# A minibinder against ClpS

## The starting design

The starting design is a 72-residue helical minibinder against the ATP-dependent Clp protease adapter protein ClpS from Planctomycetota.

Target sequence: MESGPTPRRRATTKPEDVAPKRQPPYAVVLFNDDEHSFLYVVETLMKVFGYPLEKSYALTLQVHNDGKGIVWSGVREVAELKRDQIRSAGPDFYGPNKVDFPLRVTIEPLPG

Starting binder: LSKKELRAMAYLFKDFIEVYERFKKREDDDDDEDDEEFRRRKRSFERLFKAMISSFDDETLKEIIEELRAEQ

Predicted structure:
């Protein structure tokens, strides 16, 4: 009875991380100003995030009342895209005067 | 809708009406002739206003309008 060599598989015994890479979620934080109209902010949130009108209005009211608010959270790269989309929403024509500068918006890591 | 929700919707309707009236007045002026950005935003507003109206049934709209009138 002949036994030949068994092909050896040199497996690393340490798999790469059992869990995916852990990154904290990032918040998109929108700041109130007294220059942009309410409906401009509502419309922007609907367009950027696909939120229904009621949610967008509630978030706008929260930002107004609290001075700022988290409008979205998740992976950093998406938060960066959403911040940029908010800042690129175009001029606000809804108030008595055109507002031709972007909303103030930042991203922040959430504790995790 | 609760009373609090009706009041919030009445304020939202008021905001839409104010923008509508502002746009109507602006169309009568020559100050922003041929502004593509304005025309694009106006079309976006009109779609949003229509969508808002369509999101409520007739009885709810009636209640919101009555609350709006009471606030004035």
């Amino acid at each position: 009875m002949e036994s030949g060599p068994t092909p050896r598989r040199r497996a690393t015994t340490k798999p790469e991380d059992v869990a995916p890479k852990r990154q904290p979620p990032y918040a998109v934080v929108l700041f109130n100003d007294d220059e942009h109209s309410f409906l401009y902010v509502v419309e922007t949130l609907m367009k950027v995030f696909g939120y229904p009108l009621e949610k967008s209005y509630a978030l706008t009211l929260q930002v107004h009342n609290d001075g700022k608010g988290i409008v979205w959270s998740g992976v950093r790269e998406v938060a960066e895209l959403k911040r940029d989309q908010i800042r690129s929403a175009g001029p606000d024509f809804y108030g008595p005067n055109k507002v031709d500068f972007p909303l103030r918006v930042t991203i922040e890591p959430l504790p995790g | 809708l609760s009373k609090k929700e009706l009041r919030a919707m009445a304020y939202l309707f008021k905001d839409f009406i104010e923008v509508y009236e502002r746009f109507k007045k602006r169309e009568d002026d020559d100050d922003d002739e041929d502004d593509e950005e304005f025309r694009r935003r106006k079309r976006s507003f009109e779609r949003l206003f229509k969508a808002m109206i369509s999101s409520f049934d007739d009885e709810t709209l009636k209640e919101i309008i009555e609350e709006l009138r009471a606030e004035q």

Binder helix 1 runs from the target's Leu53 and Tyr57, past Leu39, to a loop carrying Phe93 and Tyr94. Binder helix 3 meets the same loop and the target helix bearing Glu43, Met46 and Lys47. All structures and binding effects here are inferred by computation, and none has been observed experimentally.

Each trial mutates the baseline, meaning the best design so far, and is compared with it.

## Contacts along both helices

Trial 1 is A8L/M9L/E37R. Ala8 grazes target Tyr57, Met9 has no steady contact, and Glu37 lies against target Pro91 and Phe93. The variant is predicted to be a better binder and becomes the baseline. Leu8 packs on Tyr57, as does binder Tyr11, while binder Asp15 hydrogen-bonds to it and binder Phe16 reaches target Leu53. Leu9 brushes target Glu54. Arg37 keeps the loop contacts and forms a salt bridge with target Asp100, despite the nearby positive Lys98. Packing and charge pairing may both help.

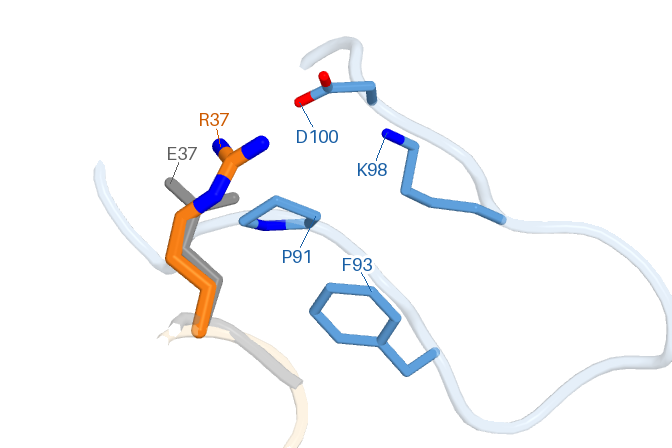
E37R beside target Pro91, Phe93, Lys98 and Asp100, with the old side chain gray, the new one orange and target residues blue. Only one of the repeated predictions is pictured each time, with dashes for its possible hydrogen bonds; the text goes by what most predictions agree on, which may be fewer bonds.

Trial 2 is Y11V/S44K. Tyr11 rests on target Tyr57, and Ser44 hydrogen-bonds to target Glu43 and Lys47. Put simply, the pair is predicted to make the binder stick far less tightly. No reliable pose emerges. A long, positive lysine beside Lys47 is a plausible cause, though untested alone.

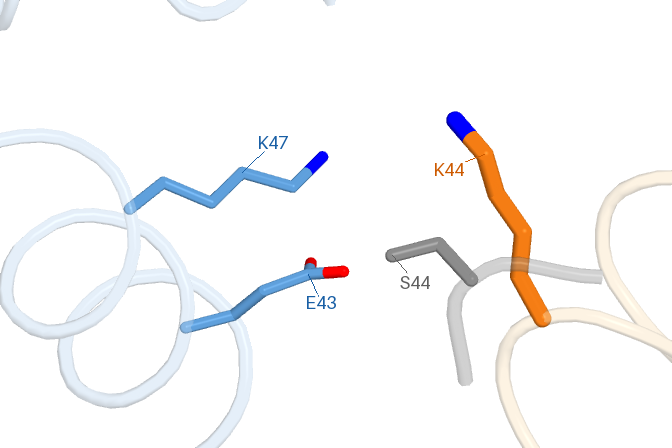
S44K with target Glu43 and Lys47.

Trial 3, Y11M/D15L/F45V, changes two neighbors of target Tyr57, including the hydrogen-bonding Asp15, along with Phe45, which packs on target Leu39 and Tyr94. The variant is expected to bind much less tightly than the baseline. Its placement is uncertain. Leucine cannot make the aspartate's hydrogen bond and valine is much smaller than phenylalanine, so either could contribute.

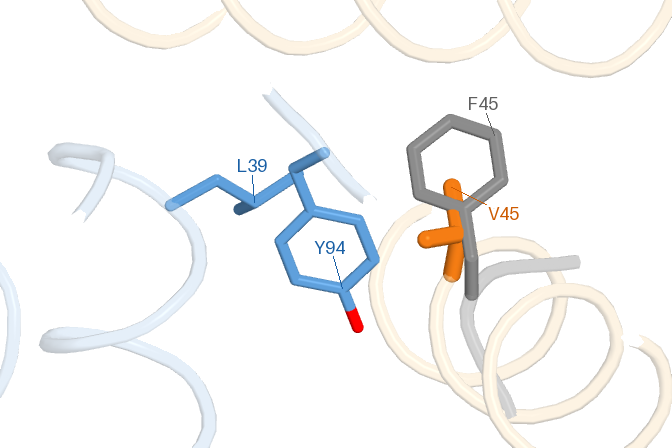
F45V with target Leu39 and Tyr94.

## Around target Leu39, Glu43 and Tyr94

Trial 4 is R41F. Arg41 lies against target Tyr40, Phe93 and Tyr94, pairs with Glu43 near Lys47, and hydrogen-bonds to the backbone of Ala89 and Pro91. The variant is predicted to be a far worse binder. It has no dependable pose. A phenyl ring offers neither charge nor hydrogen bonds, which suggests that this site needs arginine's polar tip.

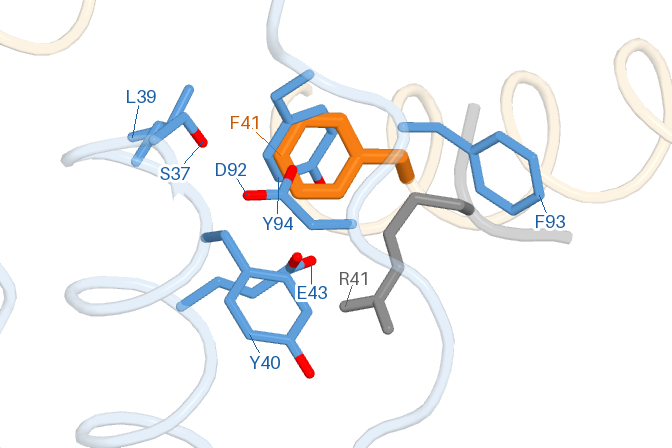
R41F laid onto the baseline pose, with target residues including Tyr40, Glu43, Phe93 and Tyr94.

Trial 5, D34L/R41K, changes the same arginine plus Asp34 in helix 2, which touches target Phe93 and forms a salt bridge with Lys98. These mutations make the modelled binding much weaker. The binder finds no convincing position. Lysine keeps the charge but lacks arginine's flat, multi-donor guanidinium group, so charge may be insufficient, although D34L confounds the comparison.

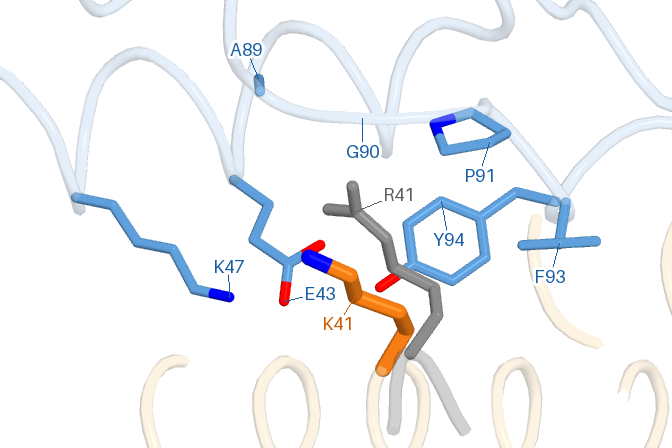
R41K laid onto the baseline pose, with target residues including Glu43, Ala89, Pro91 and Tyr94.

Trial 6, F45M, replaces only the ring that sits on target Leu39 and Tyr94. The variant is expected to bind far less tightly. Met45 keeps Tyr94 but loses Leu39, and binder Leu48 gains contact with target Leu53. A flexible chain probably fills this hydrophobic space less well than a broad, rigid ring.

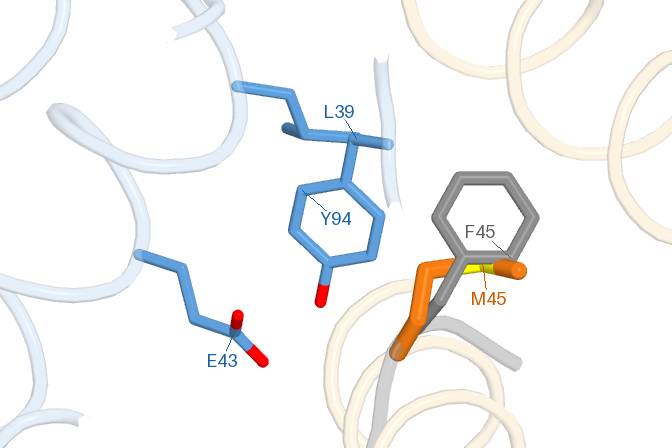
F45M with target Leu39, Glu43 and Tyr94.

Trial 7 is F16Y, at a ring that packs on target Leu39 and Leu53. The prediction is a much worse binder than the baseline. Tyr16 retains only Leu39. The likely difficulty is fitting an extra, polar hydroxyl among nonpolar side chains.

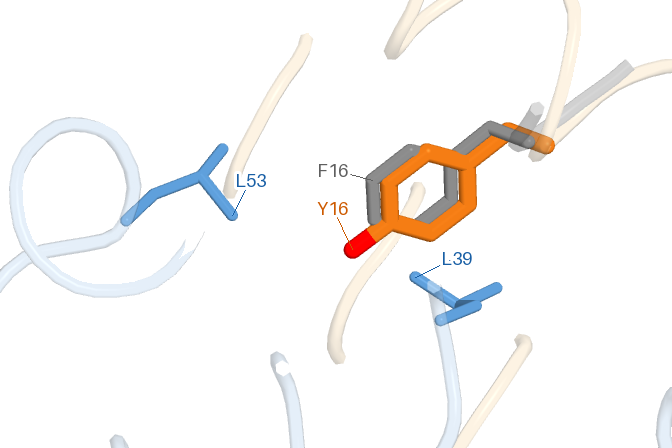
F16Y with target Leu39 and Leu53.

Trial 8 is L12V/F38V/F45K. Leu12 touches target Leu53 and Tyr57, binder Phe38 touches target Phe93, and Phe45 touches target Leu39 and Tyr94. Together, the mutations are predicted to loosen binding greatly. No trustworthy pose results. Shrinking two hydrophobic residues and putting a charge in place of a third could each be costly.

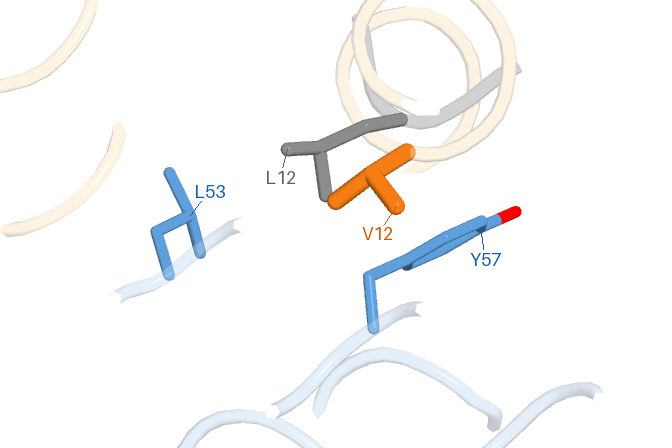
L12V laid onto the baseline pose, with target Leu53 and Tyr57.

Trial 9 is F16I/R26E/L48K. Phe16 meets target Leu39 and Leu53, Arg26 skims target Phe93, and Leu48 rests on target Glu43 and Met46. The variant is expected to bind far more weakly. Its pose is unresolved. Placing lysine's charge against Met46 is one possible cause, but no mutation can be singled out.

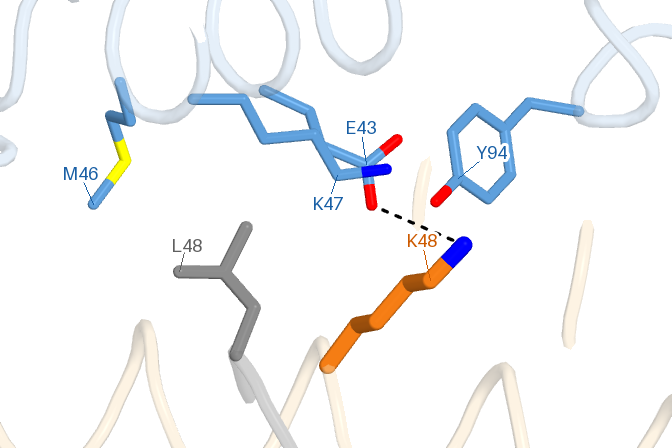
L48K with target Glu43, Met46, Lys47 and Tyr94.

Trial 10 is R22L/F45D/M52Y. Arg22 hydrogen-bonds to the backbone of target Tyr94 and lies over Gly95 and Pro96. Phe45 contacts target Leu39 and Tyr94, and Met52 contacts target Leu53. The computed result is a far poorer binder. It cannot be placed with confidence. Since even methionine serves badly at position 45, a short, charged aspartate is a likely contributor.

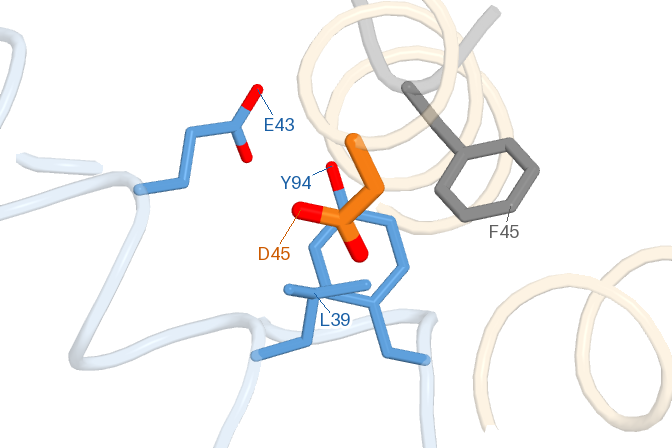
F45D laid onto the baseline pose, with target Leu39, Glu43 and Tyr94.

Trial 11, F23M/R41V, changes two residues touching target Phe93 and Tyr94, with Arg41 also bonding to Glu43 and the loop backbone. The pair is predicted to make the binder hold much less tightly. Met23 keeps only Tyr94. Val41 still touches both rings but loses target Tyr40, the salt bridge and the hydrogen bonds, again suggesting that packing cannot replace arginine's polar contacts.

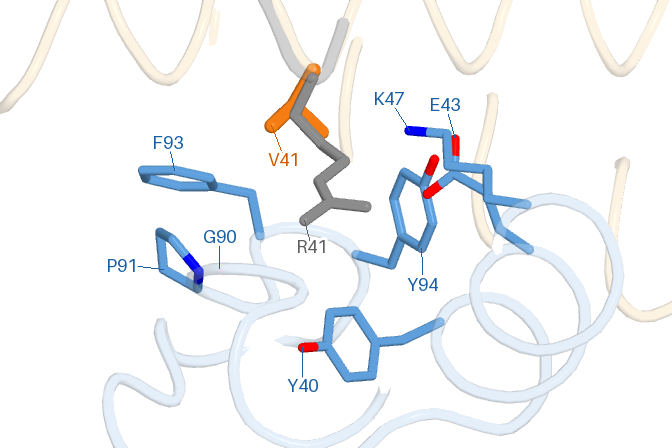
R41V with target residues including Tyr40, Glu43, Pro91, Phe93 and Tyr94.

## The Tyr57 helix and the Phe93 loop

Trial 12 is Y11R/D34N. Tyr11 packs on target Tyr57, while Asp34 touches target Phe93 and pairs with Lys98. The variant is expected to bind more tightly and becomes the baseline. Arg11 only grazes target Tyr57 and Leu61, Asn34 has no steady contact, and binder Arg41 loses its hydrogen bond to target Pro91. These contacts do not explain the gain.

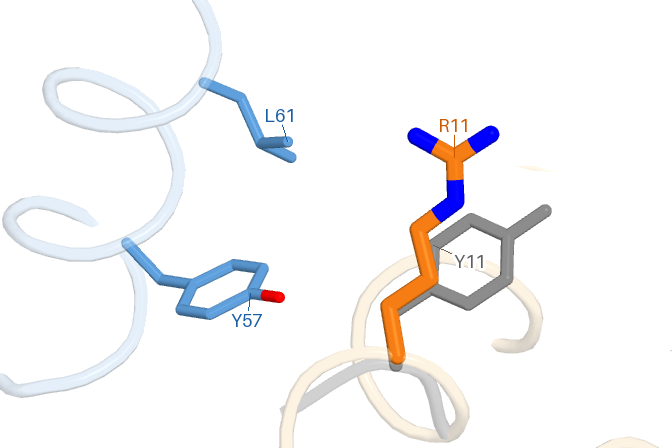
Y11R with target Tyr57 and Leu61.

Trial 13 is R26A/S44P/F45Y. In this baseline, Arg26 hydrogen-bonds to the backbone of target Phe93. Ser44 bonds to target Glu43 and Lys47, and Phe45 packs on target Leu39 and Tyr94. The variant is predicted to be a much worse binder. No credible pose is found. Proline may distort helix 3, alanine removes a hydrogen bond, and tyrosine brings a hydroxyl into a hydrophobic spot.

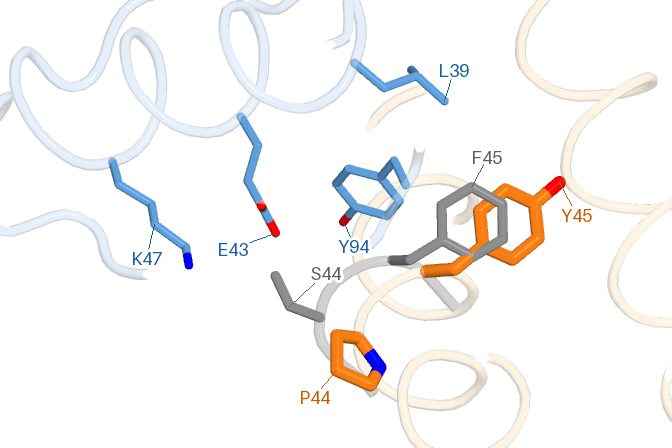
F45Y and S44P with target Leu39, Glu43, Lys47 and Tyr94.

Trial 14, E5R, changes a residue near the start of helix 1 that has no steady target contact. Put simply, it makes the binder stick more tightly in the prediction, and it is carried forward. Arg5 packs against target Glu54 and forms a salt bridge with it. Binder Leu9 also settles on Glu54, and binder Leu8 reaches target Ala58. Turning a like charge into an opposite one probably secures this end of the helix.

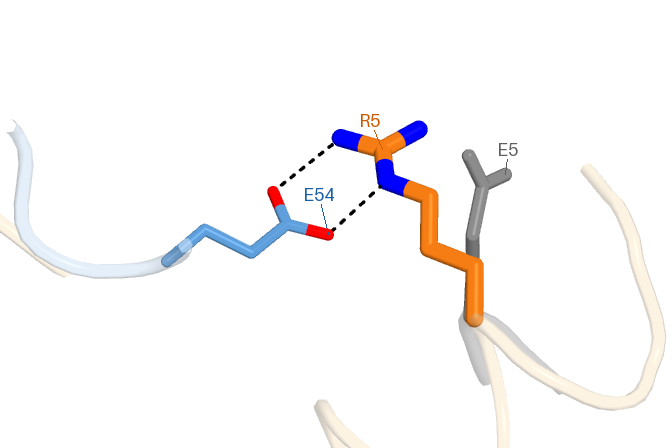
E5R with target Glu54.

Trial 15 is R11G. Arg11 now packs on target Tyr57 and shares a backbone hydrogen bond with it. The variant is expected to bind about as well as the baseline, which stays unchanged. Gly11 keeps the backbone bond, and binder Leu12 gains one to Tyr57. The side chain at position 11 appears dispensable.

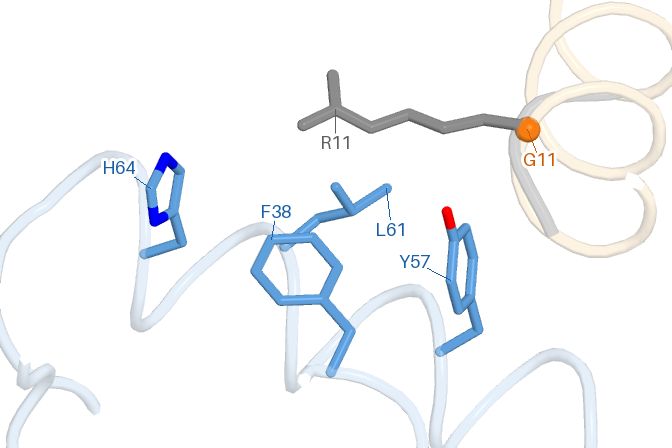
R11G with target Phe38, Tyr57, Leu61 and His64.

## The length of helix 1

Trial 16 is F16L/R22L. Phe16 touches target Leu39 and Leu53, while Arg22 bonds to the backbone of target Tyr94 and covers Gly95 and Pro96. The variant is predicted to be roughly as good a binder and is not adopted. Leu16 keeps Leu39, and Leu22 packs on Tyr94 and Gly95. Leu16 loses Leu53 just as Tyr16 does, so tyrosine's penalty more likely reflects its hydroxyl or bulk.

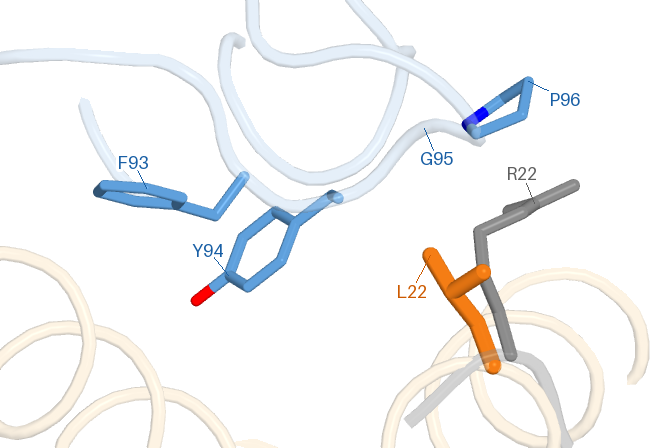
R22L with target Phe93, Tyr94, Gly95 and Pro96.

Trial 17 is D15E/R22Q/L48F. Asp15 touches target Leu39 and hydrogen-bonds to Tyr57, Arg22 bonds to the target loop, and Leu48 rests on target Met46. These mutations make the modelled binding far weaker. Glu15 and Gln22 lose the hydrogen bonds, and binder Leu8 leaves target Ala58. Glu15 does reach target Phe38, and Phe48 adds target Glu43 and Leu53. Since position 22 tolerates leucine, the longer acid or bulkier ring seems the likelier problem.

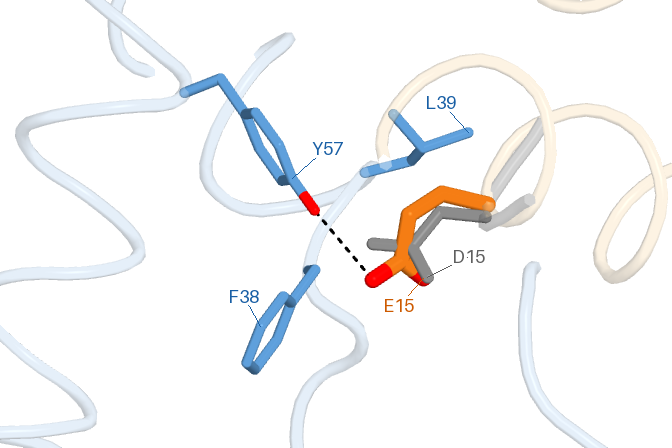
D15E with target Phe38, Leu39 and Tyr57.

Trial 18 is L8F/V19T. Leu8 packs on target Tyr57 and Ala58, and Val19 on target Leu39 and Tyr94. The variant is expected to bind about as tightly, so the baseline stands. Phe8 adds target Glu54 as binder Arg5 stops packing there. Thr19 loses Leu39, while binder Arg41 gains a backbone hydrogen bond with Tyr94. Gains and losses may cancel.

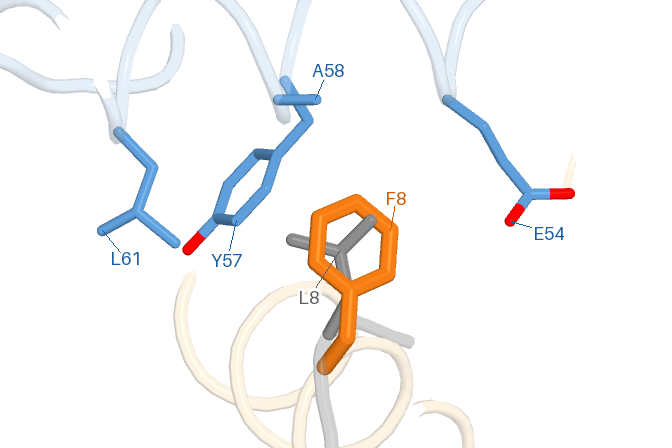
L8F with target Glu54, Tyr57, Ala58 and Leu61.

## What ClpS wants from a binder

The best design, from trial 14, carries E5R/A8L/M9L/Y11R/D34N/E37R. It is predicted to bind far better than the starting design, with a confidently modelled interface.

Final binder: LSKKRLRLLARLFKDFIEVYERFKKREDDDDDENDERFRRRKRSFERLFKAMISSFDDETLKEIIEELRAEQ

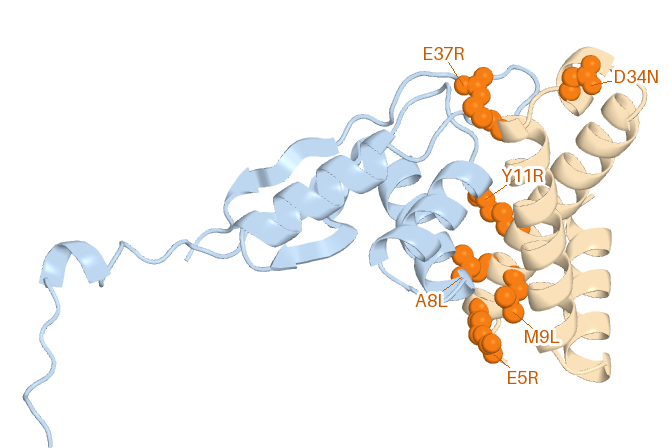
The final complex, with the target pale blue, the binder pale orange and side chains changed from the start as orange spheres.

The predictions favor a hydrophobic center against target Leu39, Leu53 and Tyr94, with phenylalanine at binder position 45 and phenylalanine or leucine at 16. They also favor Arg41, which links target Glu43 to the loop backbone. Binder Leu12, Asp15, Phe23, Phe38, Ser44, Leu48 and Met52 look worth keeping, although they change only in combinations.

At the edges, the predictions favor Arg5 opposite target Glu54. With less certainty, they support a large hydrophobic residue at position 8 against target Tyr57 and Arg37 near target Asp100. Positions 11, 19 and 22 allow some variation.

The changes to avoid, on these predictions, are replacing Arg41 or Phe45 and adding a hydroxyl at position 16. Charges within the hydrophobic center and proline in helix 3 also look risky.